Mutating a minibinder against a YbaB/EbfC family protein

The target is a YbaB/EbfC DNA-binding family protein from Segniliparus.

Target sequence: MAEKSMTEPQQRSASPPPRKLATPEDFMPQFGVDVKEVIRLAKARLEKMYATEEALKKIRVRHTSEDEACTVEVDGMGKLLSLSLNHRISNLSGPEVGALVAKTCADAARSALIQFNDIVDEFNDTIHDDANFSREKYPDVY

Starting binder: MSLFSKLKKGAKEIYEDTKKLVKTAEKLAKESGISSEELKKAIEEAREIIKEIEETLKRLISLA

The two are predicted to dock like this:
């Protein structure tokens, strides 16, 4: 009697093997793409873009001049959100107050730019790591 | 390269890469003969995510 379960060459089933017997064919990256995993990857990438956008929008830099006469707050674009001058400006001419404000704003904007750059660098590093992982997992897709 | 150029480049790369991944998944699903209602819904969901990525890219570009 033919030993049906033992005739491996002729018994190539279209069914996947049991999960506890995972083989390379069960996790073949070539063309059996798991659509759920693609959606998960796409959603994670979207969420990273949202998080980066929010982080950039939340940049607030408050800087006080060395003489403590001028304090400014700027956003991540360097937009002036607030300006405060105190009694210490009473010894300054109009041009000197103008220079003080300009320098205080420039120093605040420089700090905001550093924060902006750090957020962008983190975003780009994350994206490059995710892209390398996807290419290793799905080499035939790319 | 300016900071905005670095941000735009990274966001555009993720947009294009994600489109390529979804397009390949859709092509392979069609070639396998799988055409369930669940697969159709999943592909539509992936396309909506790509649209939201594109809209976010546009907002990031407008920061400049």
């Amino acid at each position: 009697m033919a030993e049906k379960s033992m005739t491996e060459p002729q018994q190539r089933s279209a069914s996947p093997p049991p999960r506890k017997l995972a083989t390379p064919e069960d996790f073949m990256p070539q063309f059996g793409v798991d659509v759920k995993e693609v959606i998960r990857l796409a959603k994670a990438r979207l969420e990273k873009m949202y998080a980066t956008e929010e982080a950039l929008k939340k940049i607030r830099v408050r800087h006080t001049s060395e003489d403590e006469a001028c304090t400014v707050e700027v956003d991540g674009m360097g937009k002036l959100l607030s300006l405060s001058l105190n009694h210490r400006i009473s010894n300054l001419s109009g041009p000197e107050v103008g220079a003080l404000v300009a320098k205080t704003c420039a120093d605040a904007a420089r700090s905001a730019l550093i924060q902006f750059n750090d957020i962008v660098d983190e975003f780009n590093d994350t994206i490059h790591d995710d892209a390398n992982f996807s290419r290793e997992k799905y080499p035939d897709v790319y | 390269m300016s900071l905005f150029s670095k941000l735009k480049k990274g966001a555009k790369e993720i947009y294009e890469d994600t489109k390529k991944l979804v397009k390949t998944a859709e092509k392979l699903a069609k070639e396998s003969g799988i055409s369930s209602e669940e697969l159709k819904k999943a592909i539509e969901e992936a396309r909506e995510i790509i649209k939201e990525i594109e809209e976010t890219l546009k907002r990031l570009i407008s920061l400049a």

All structures and binding effects described here are computed, and none has been measured.

Candidate 1. With the starting binder as the baseline, lysine in place of its Leu3 and phenylalanine in place of its Leu39 keep predicted affinity about level. Lys3 still lies against target Leu113 and Phe116, trading contact with Asn117 for a hydrogen bond to the Gly76 backbone. Phe39 keeps target Val35 and adds Pro24. The starting binder remains the current lead.

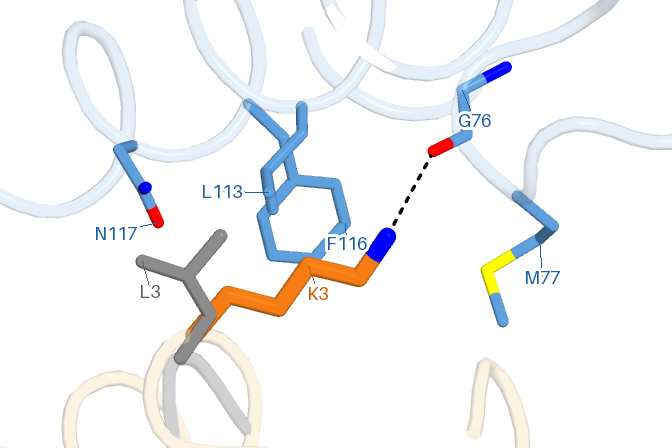
Lysine in place of Leu3 near target Gly76, Leu113, Phe116 and Asn117, with the old side chain gray, the new one orange and target residues blue. Dashes in these pictures mark polar contacts in a single prediction; the text counts only contacts that most of the models share.

Candidate 2. What histidine in place of Ile43, tyrosine in place of Glu45 and phenylalanine in place of Glu52 do to predicted binding is weaken it. Tyr45 reaches target Leu21, Ala22 and Phe27, Phe52 gives up a hydrogen bond to target Tyr50, and His43 finds no steady partner. The binder shifts, and its Phe4 and Thr18 lose their holds on target Phe116 and Arg45, which may outweigh the new contacts.

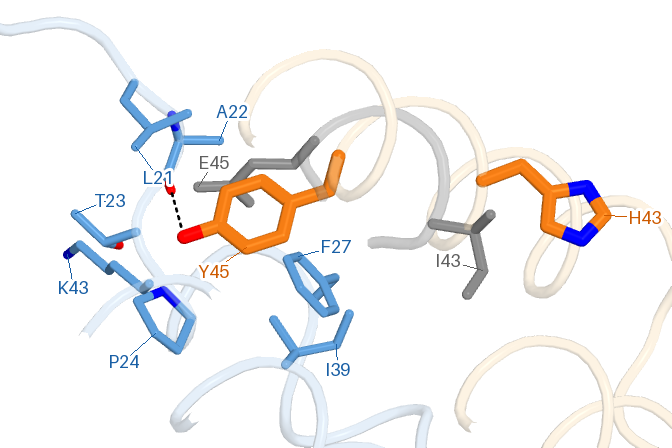
Tyrosine in place of Glu45 and histidine in place of Ile43 near target Leu21, Ala22, Phe27 and Ile39, with the old binder laid onto the new pose.

Candidate 3. The triple mutation to glutamate in place of Lys6, glutamine in place of Leu21 and phenylalanine in place of Glu52 is predicted to spare affinity. Glu6 forfeits the bonds to target Asn117 and Asp121, and Phe52 the bond to target Tyr50. Gln21 trades nonpolar contact with target Val141 and Tyr142 for hydrogen bonds to Ser134 and Tyr142, so gains and losses may cancel.

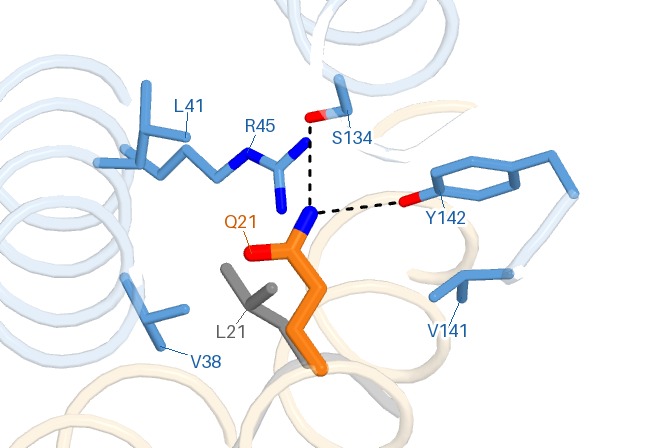
Glutamine in place of Leu21 near target Val38, Ser134, Val141 and Tyr142.

Candidate 4. Against the current lead, glutamine in place of Asp17, isoleucine in place of Leu28 and asparagine in place of Ile53 sharply lower predicted affinity. No reliable binding arrangement emerges. In the lead, Asp17 pairs with target Arg45 and Arg135, Leu28 meets target Phe31, and Ile53 rests against target Leu46 and Met49. Losing the charge or putting an amide on that nonpolar patch could each be costly.

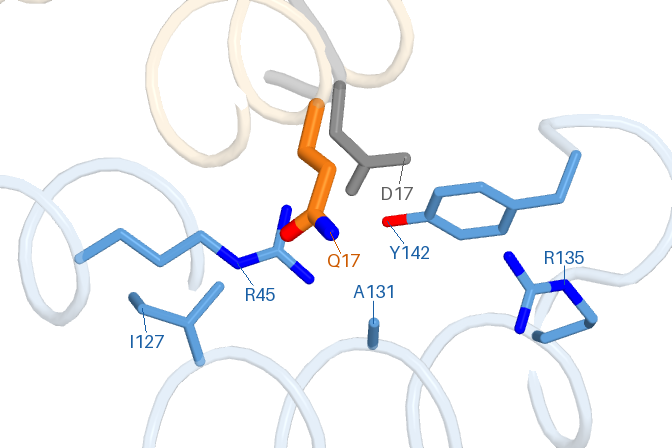
Glutamine in place of Asp17, with target Arg45, Arg135 and Tyr142.

Candidate 5. What isoleucine in place of Leu7, aspartate in place of Glu45 and valine in place of Ile49 do to modelled binding is weaken it greatly. The binder again cannot be placed with confidence. In the lead, Leu7 meets target Val120 and Phe123, Ile49 meets target Ala42, Lys43 and Leu46, and Glu45 only grazes the target. These conservative changes suggest that exact shape matters, though none is tested alone.

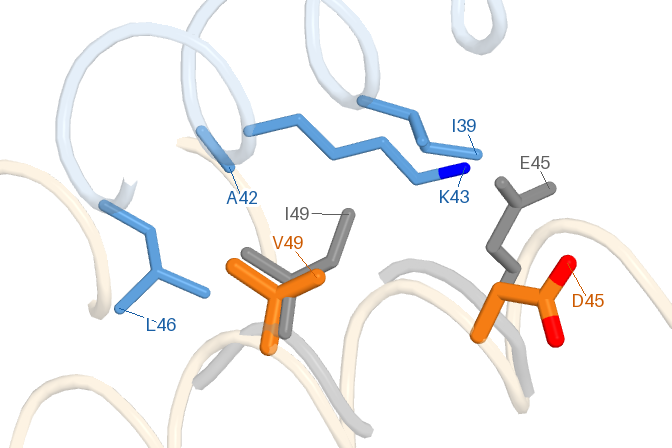
Valine in place of Ile49 and aspartate in place of Glu45, with target Ile39, Ala42, Lys43 and Leu46.

Candidate 6. The mutation to histidine in place of Leu3, phenylalanine in place of Thr24 and tyrosine in place of Arg59 spares predicted affinity. His3 hydrogen bonds to target Asp121, while binder Lys6 loses its salt bridge there. Phe24 adds target Val33, and Tyr59 touches target Glu53 and Lys57 without arginine's charge pairing. The exchanges appear to balance.

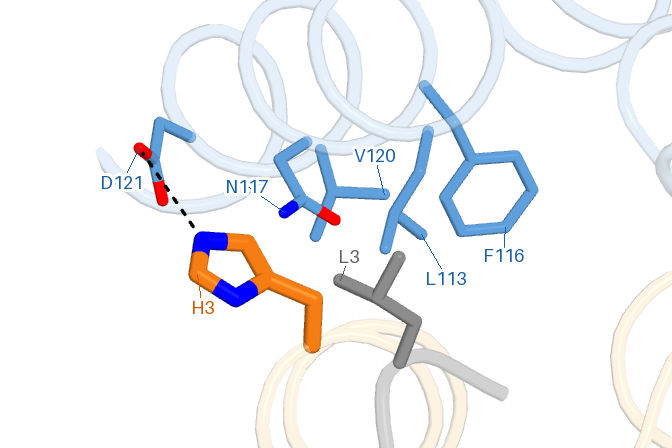
Histidine in place of Leu3 near target Phe116, Asn117, Val120 and Asp121.

Candidate 7. Relative to the current lead, valine in place of Ile53 lowers predicted affinity. Val53 still touches target Leu46 and Met49, but on the other helix binder Thr18 loses target Ala42 and Arg45, and binder Leu21 loses Tyr142. A few contacts form elsewhere. One methyl group less probably changes how the two helices sit on the target.

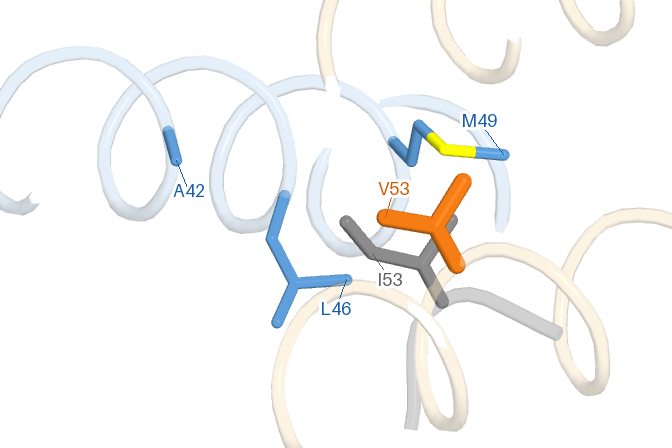
Valine in place of Ile53 near target Ala42, Leu46 and Met49.

Candidate 8. What glutamine in place of Leu28 does to predicted binding is strengthen it. Leucine lay against target Phe31, whereas glutamine settles against Gly32 and Val33 and hydrogen bonds to the Val33 backbone. Loops often leave backbone groups unpaired, which plausibly suits an amide side chain. Binder Lys20, Thr24 and Leu63 also gain contacts. This becomes the current lead.

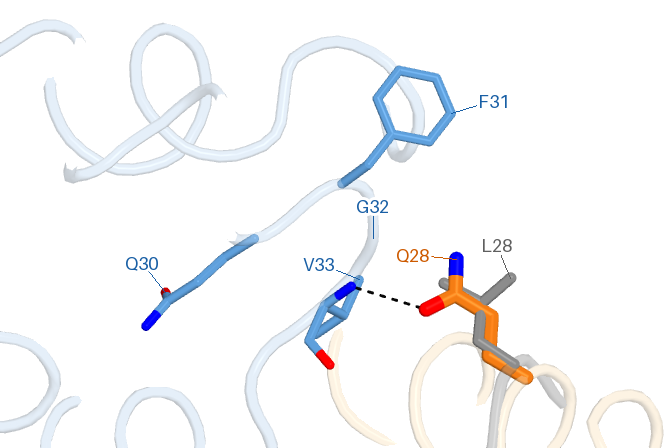
Glutamine in place of Leu28 near target Phe31, Gly32 and Val33.

Candidate 9. The double mutation to leucine in place of Ile49 and isoleucine in place of Thr56 boosts predicted affinity. Leu49 keeps target Ala42 and Lys43 and exchanges Leu46 for Ile39. Ile56 keeps target Met49 and Tyr50 and adds Glu53. Better nonpolar coverage of this target helix may explain the gain, despite a lost salt bridge between binder Glu38 and target Lys36. Both mutations join the current lead.

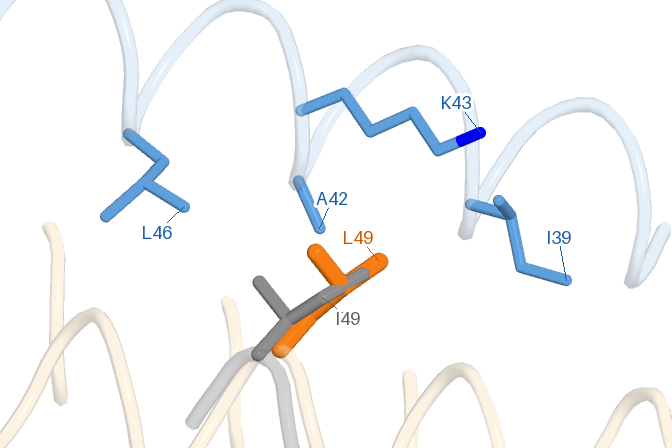
Leucine in place of Ile49 near target Ile39, Ala42, Lys43 and Leu46.

Candidate 10. With the current lead as the baseline, lysine in place of Ile56 and phenylalanine in place of Leu57 lower computed affinity. Lys56 keeps the same neighbors and forms a salt bridge with target Glu53, while Phe57, like leucine, only brushes target Met49. Binder Leu7 and Ala11 lose target Phe116 and Phe123. The new charge pair seems a poor exchange for this nonpolar contact.

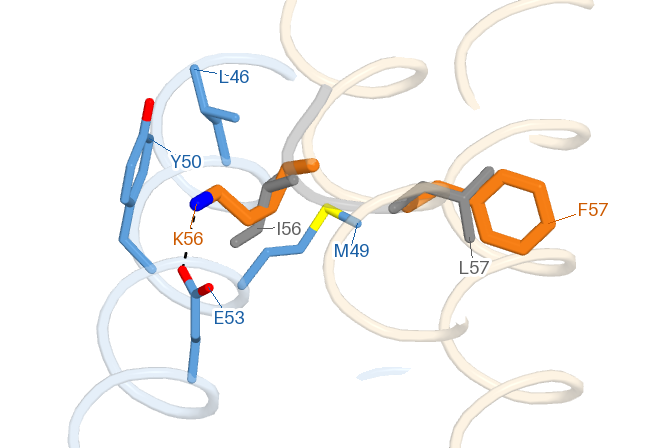
Lysine in place of Ile56 and phenylalanine in place of Leu57 near target Met49, Tyr50 and Glu53.

Candidate 11. What proline in place of Leu3, tyrosine in place of Phe4 and leucine in place of Ala42 do to predicted binding is strengthen it. Pro3 and Tyr4 both meet target Leu113 and Phe116, giving up Val120 and Met77 respectively. Where alanine hardly reached the target, Leu42 lies against Val35, Lys36 and Ile39, and binder Glu38 regains its salt bridge. Filling that space is a plausible benefit, but no mutation is isolated. All three enter the current lead.

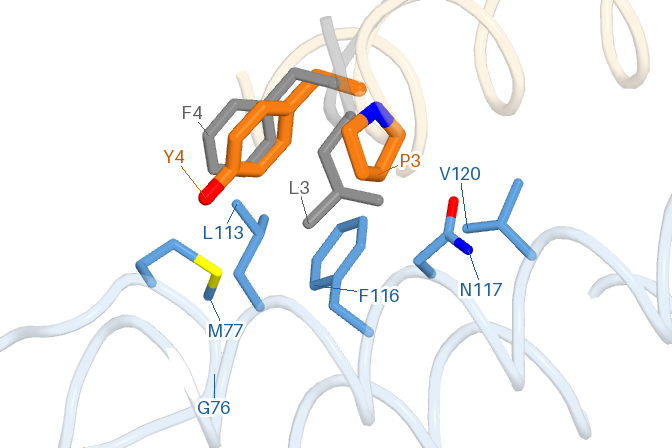
Proline in place of Leu3 and tyrosine in place of Phe4 near target Met77, Leu113, Phe116 and Asn117.

Candidate 12. The mutation to serine in place of Asp17, valine in place of Ala25 and asparagine in place of Lys51 is expected to spare affinity. Ser17 loses the salt bridges to target Arg45 and Arg135 but hydrogen bonds to Arg45 and Tyr142. Val25 meets target Val33, Val35 and Val38 more fully than alanine. Neither residue at binder position 51 holds the target, and binder Arg59 now sits near the like-charged target Lys57.

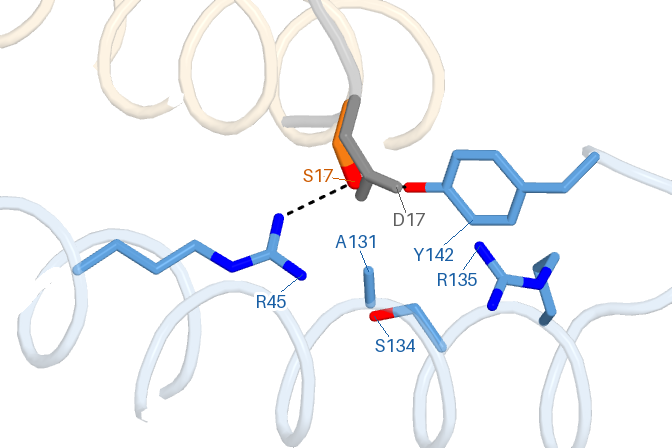
Serine in place of Asp17 near target Arg45, Arg135 and Tyr142.

Candidate 13. Against the current lead, serine in place of Asp17 and valine in place of Ala25 keep predicted affinity at baseline. Both make the same contacts as in candidate 12, so the mutation at binder position 51 appears immaterial. The charge of Asp17 is evidently dispensable, at least when serine supplies hydrogen bonds and Val25 is present.

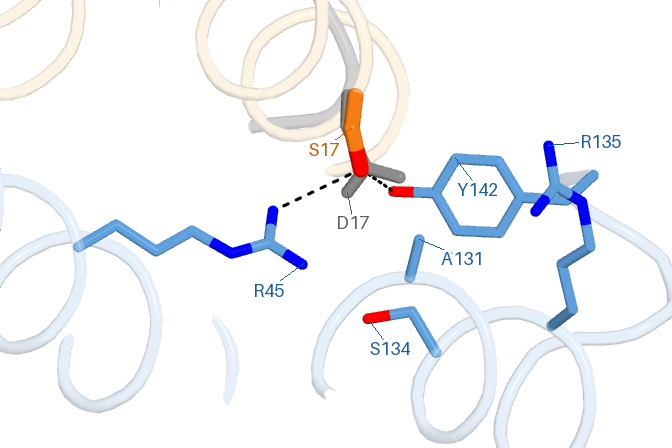
Serine in place of Asp17 beside target Arg45, Ala131, Arg135 and Tyr142.

Candidate 14. What leucine in place of Glu13 and isoleucine in place of Leu63 do to predicted binding is leave it about as is. Glu13 had no steady partner, and Leu13 only skims target Ile127 and His128. Ile63 keeps target Met77 and exchanges Leu56 for Phe116, one nonpolar neighbor for another.

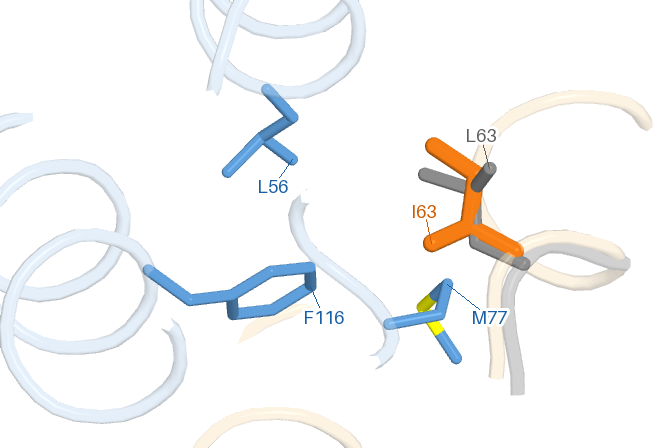
Isoleucine in place of Leu63 near target Leu56, Met77 and Phe116.

Candidate 15. The mutation to leucine in place of Pro3, tyrosine in place of Ala11 and glutamine in place of Asp17 compromises predicted affinity. Leu3 moves from target Leu113 and Asn117 toward Met77, Tyr11 stretches to target Met49 and Glu53, and Gln17 hydrogen bonds to target Arg45 without either salt bridge. Binder Tyr4, Lys6 and Leu7 all lose contacts, so the large new ring may be displacing the start of that helix.

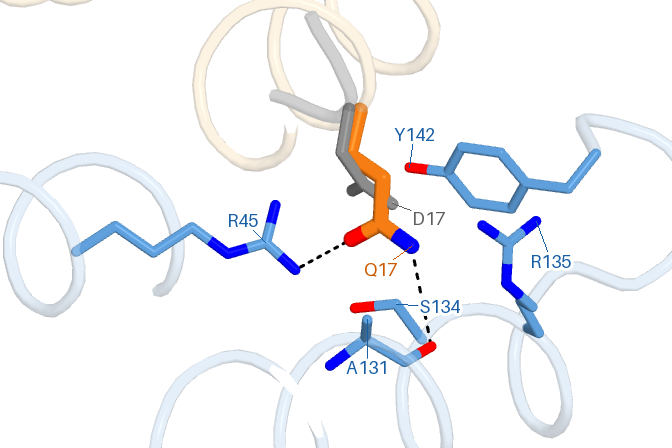
Glutamine in place of Asp17 near target Arg45, Ala131, Arg135 and Tyr142.

Candidate 16. With the current lead as the baseline, leucine in place of Glu45 keeps predicted affinity level. In this lead, Glu45 touches target Ile39 and forms a salt bridge with Lys43. Leucine retains only the Ile39 contact, suggesting that the bridge adds little.

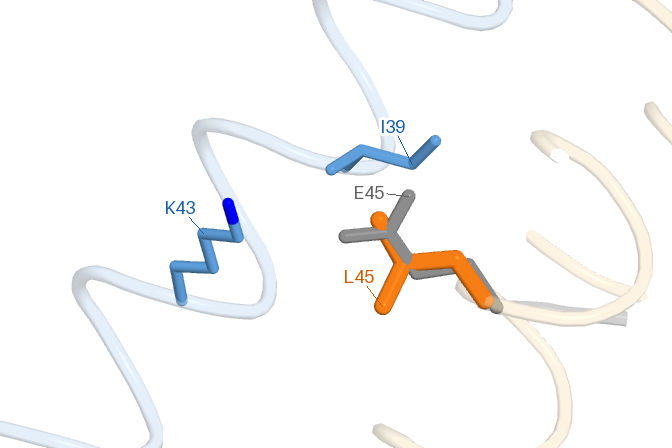
Leucine in place of Glu45 near target Ile39 and Lys43.

Candidate 17. What arginine in place of Leu7 and lysine in place of Ile53 do to modelled binding is weaken it severely. No dependable complex results. Leu7 had nestled among target Phe116, Val120 and Phe123, and Ile53 among target Ala42, Leu46 and Met49. Burying a charge in either nonpolar patch is likely to be expensive.

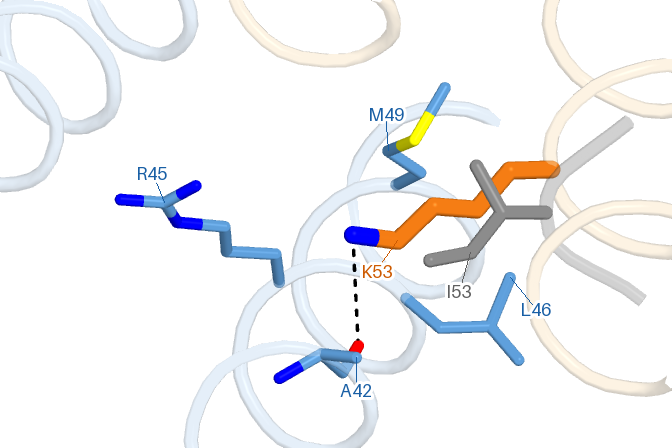
Lysine in place of Ile53, with target Ala42, Arg45, Leu46 and Met49.

Candidate 18. The mutation to glycine in place of Ala64 spares predicted affinity. This terminal residue goes from no steady contact to a faint one with target Met77, while binder Leu63 loses target Leu56. The chain end appears to contribute little.

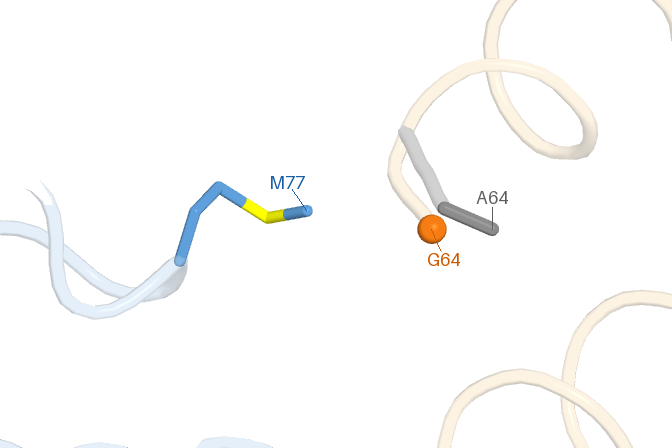
Glycine in place of Ala64 near target Met77.

Candidate 19. Against the current lead, alanine in place of Thr24 and valine in place of Ala25 keep predicted affinity at baseline. Ala24 retains target Val141 but loses Val33, and binder Leu21 loses Val141. Val25 covers target Val33, Val35 and Val38, perhaps making up the difference.

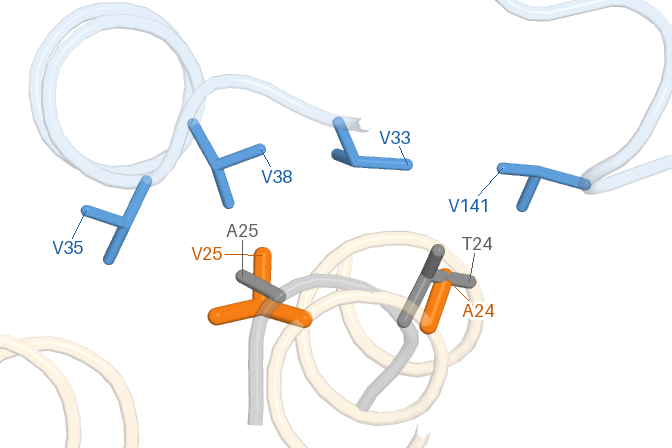
Alanine in place of Thr24 and valine in place of Ala25 near target Val33, Val35, Val38 and Val141.

The best design overall is candidate 11, carrying Pro3, Tyr4, Gln28, Leu42, Leu49 and Ile56. It is predicted to bind far better than the starting binder, with a confidently modelled interface.

Final binder: MSPYSKLKKGAKEIYEDTKKLVKTAEKQAKESGISSEELKKLIEEARELIKEIEEILKRLISLA

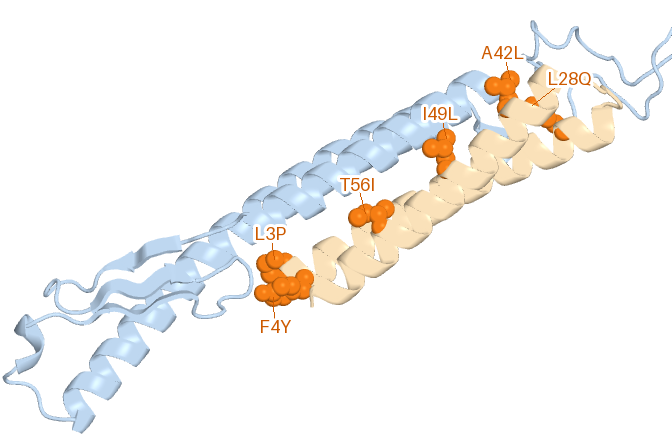
The whole final complex, with the target pale blue, the binder pale orange and side chains that differ from the start as orange spheres.

The predictions favor a closely fitted nonpolar core. Binder position 7 is best left as leucine against target Phe116, Val120 and Phe123, and position 53 as isoleucine against target Ala42, Leu46 and Met49. Every candidate altering either fares worse, though only valine at 53 is tested alone. Leucines at binder positions 42 and 49 and isoleucine at 56 extend this surface along the target helix from Val35 to Glu53, while Pro3 and Tyr4 cover target Leu113 and Phe116.

For polar contacts, the predictions favor glutamine at binder position 28, bonded to the target's Val33 backbone. Position 17 suits a short hydrogen-bonding side chain facing target Arg45 and Tyr142: aspartate, or serine alongside Val25. Individual salt bridges from binder positions 6, 45 and 59 appear expendable.

The predictions argue against charged, polar or smaller side chains in the core. Lysine at binder position 56, glutamine at 17 and tyrosine at 11 or 45 also warrant caution, though each appears only with other mutations. Added contacts seem most useful when they leave the existing fit of both helices intact.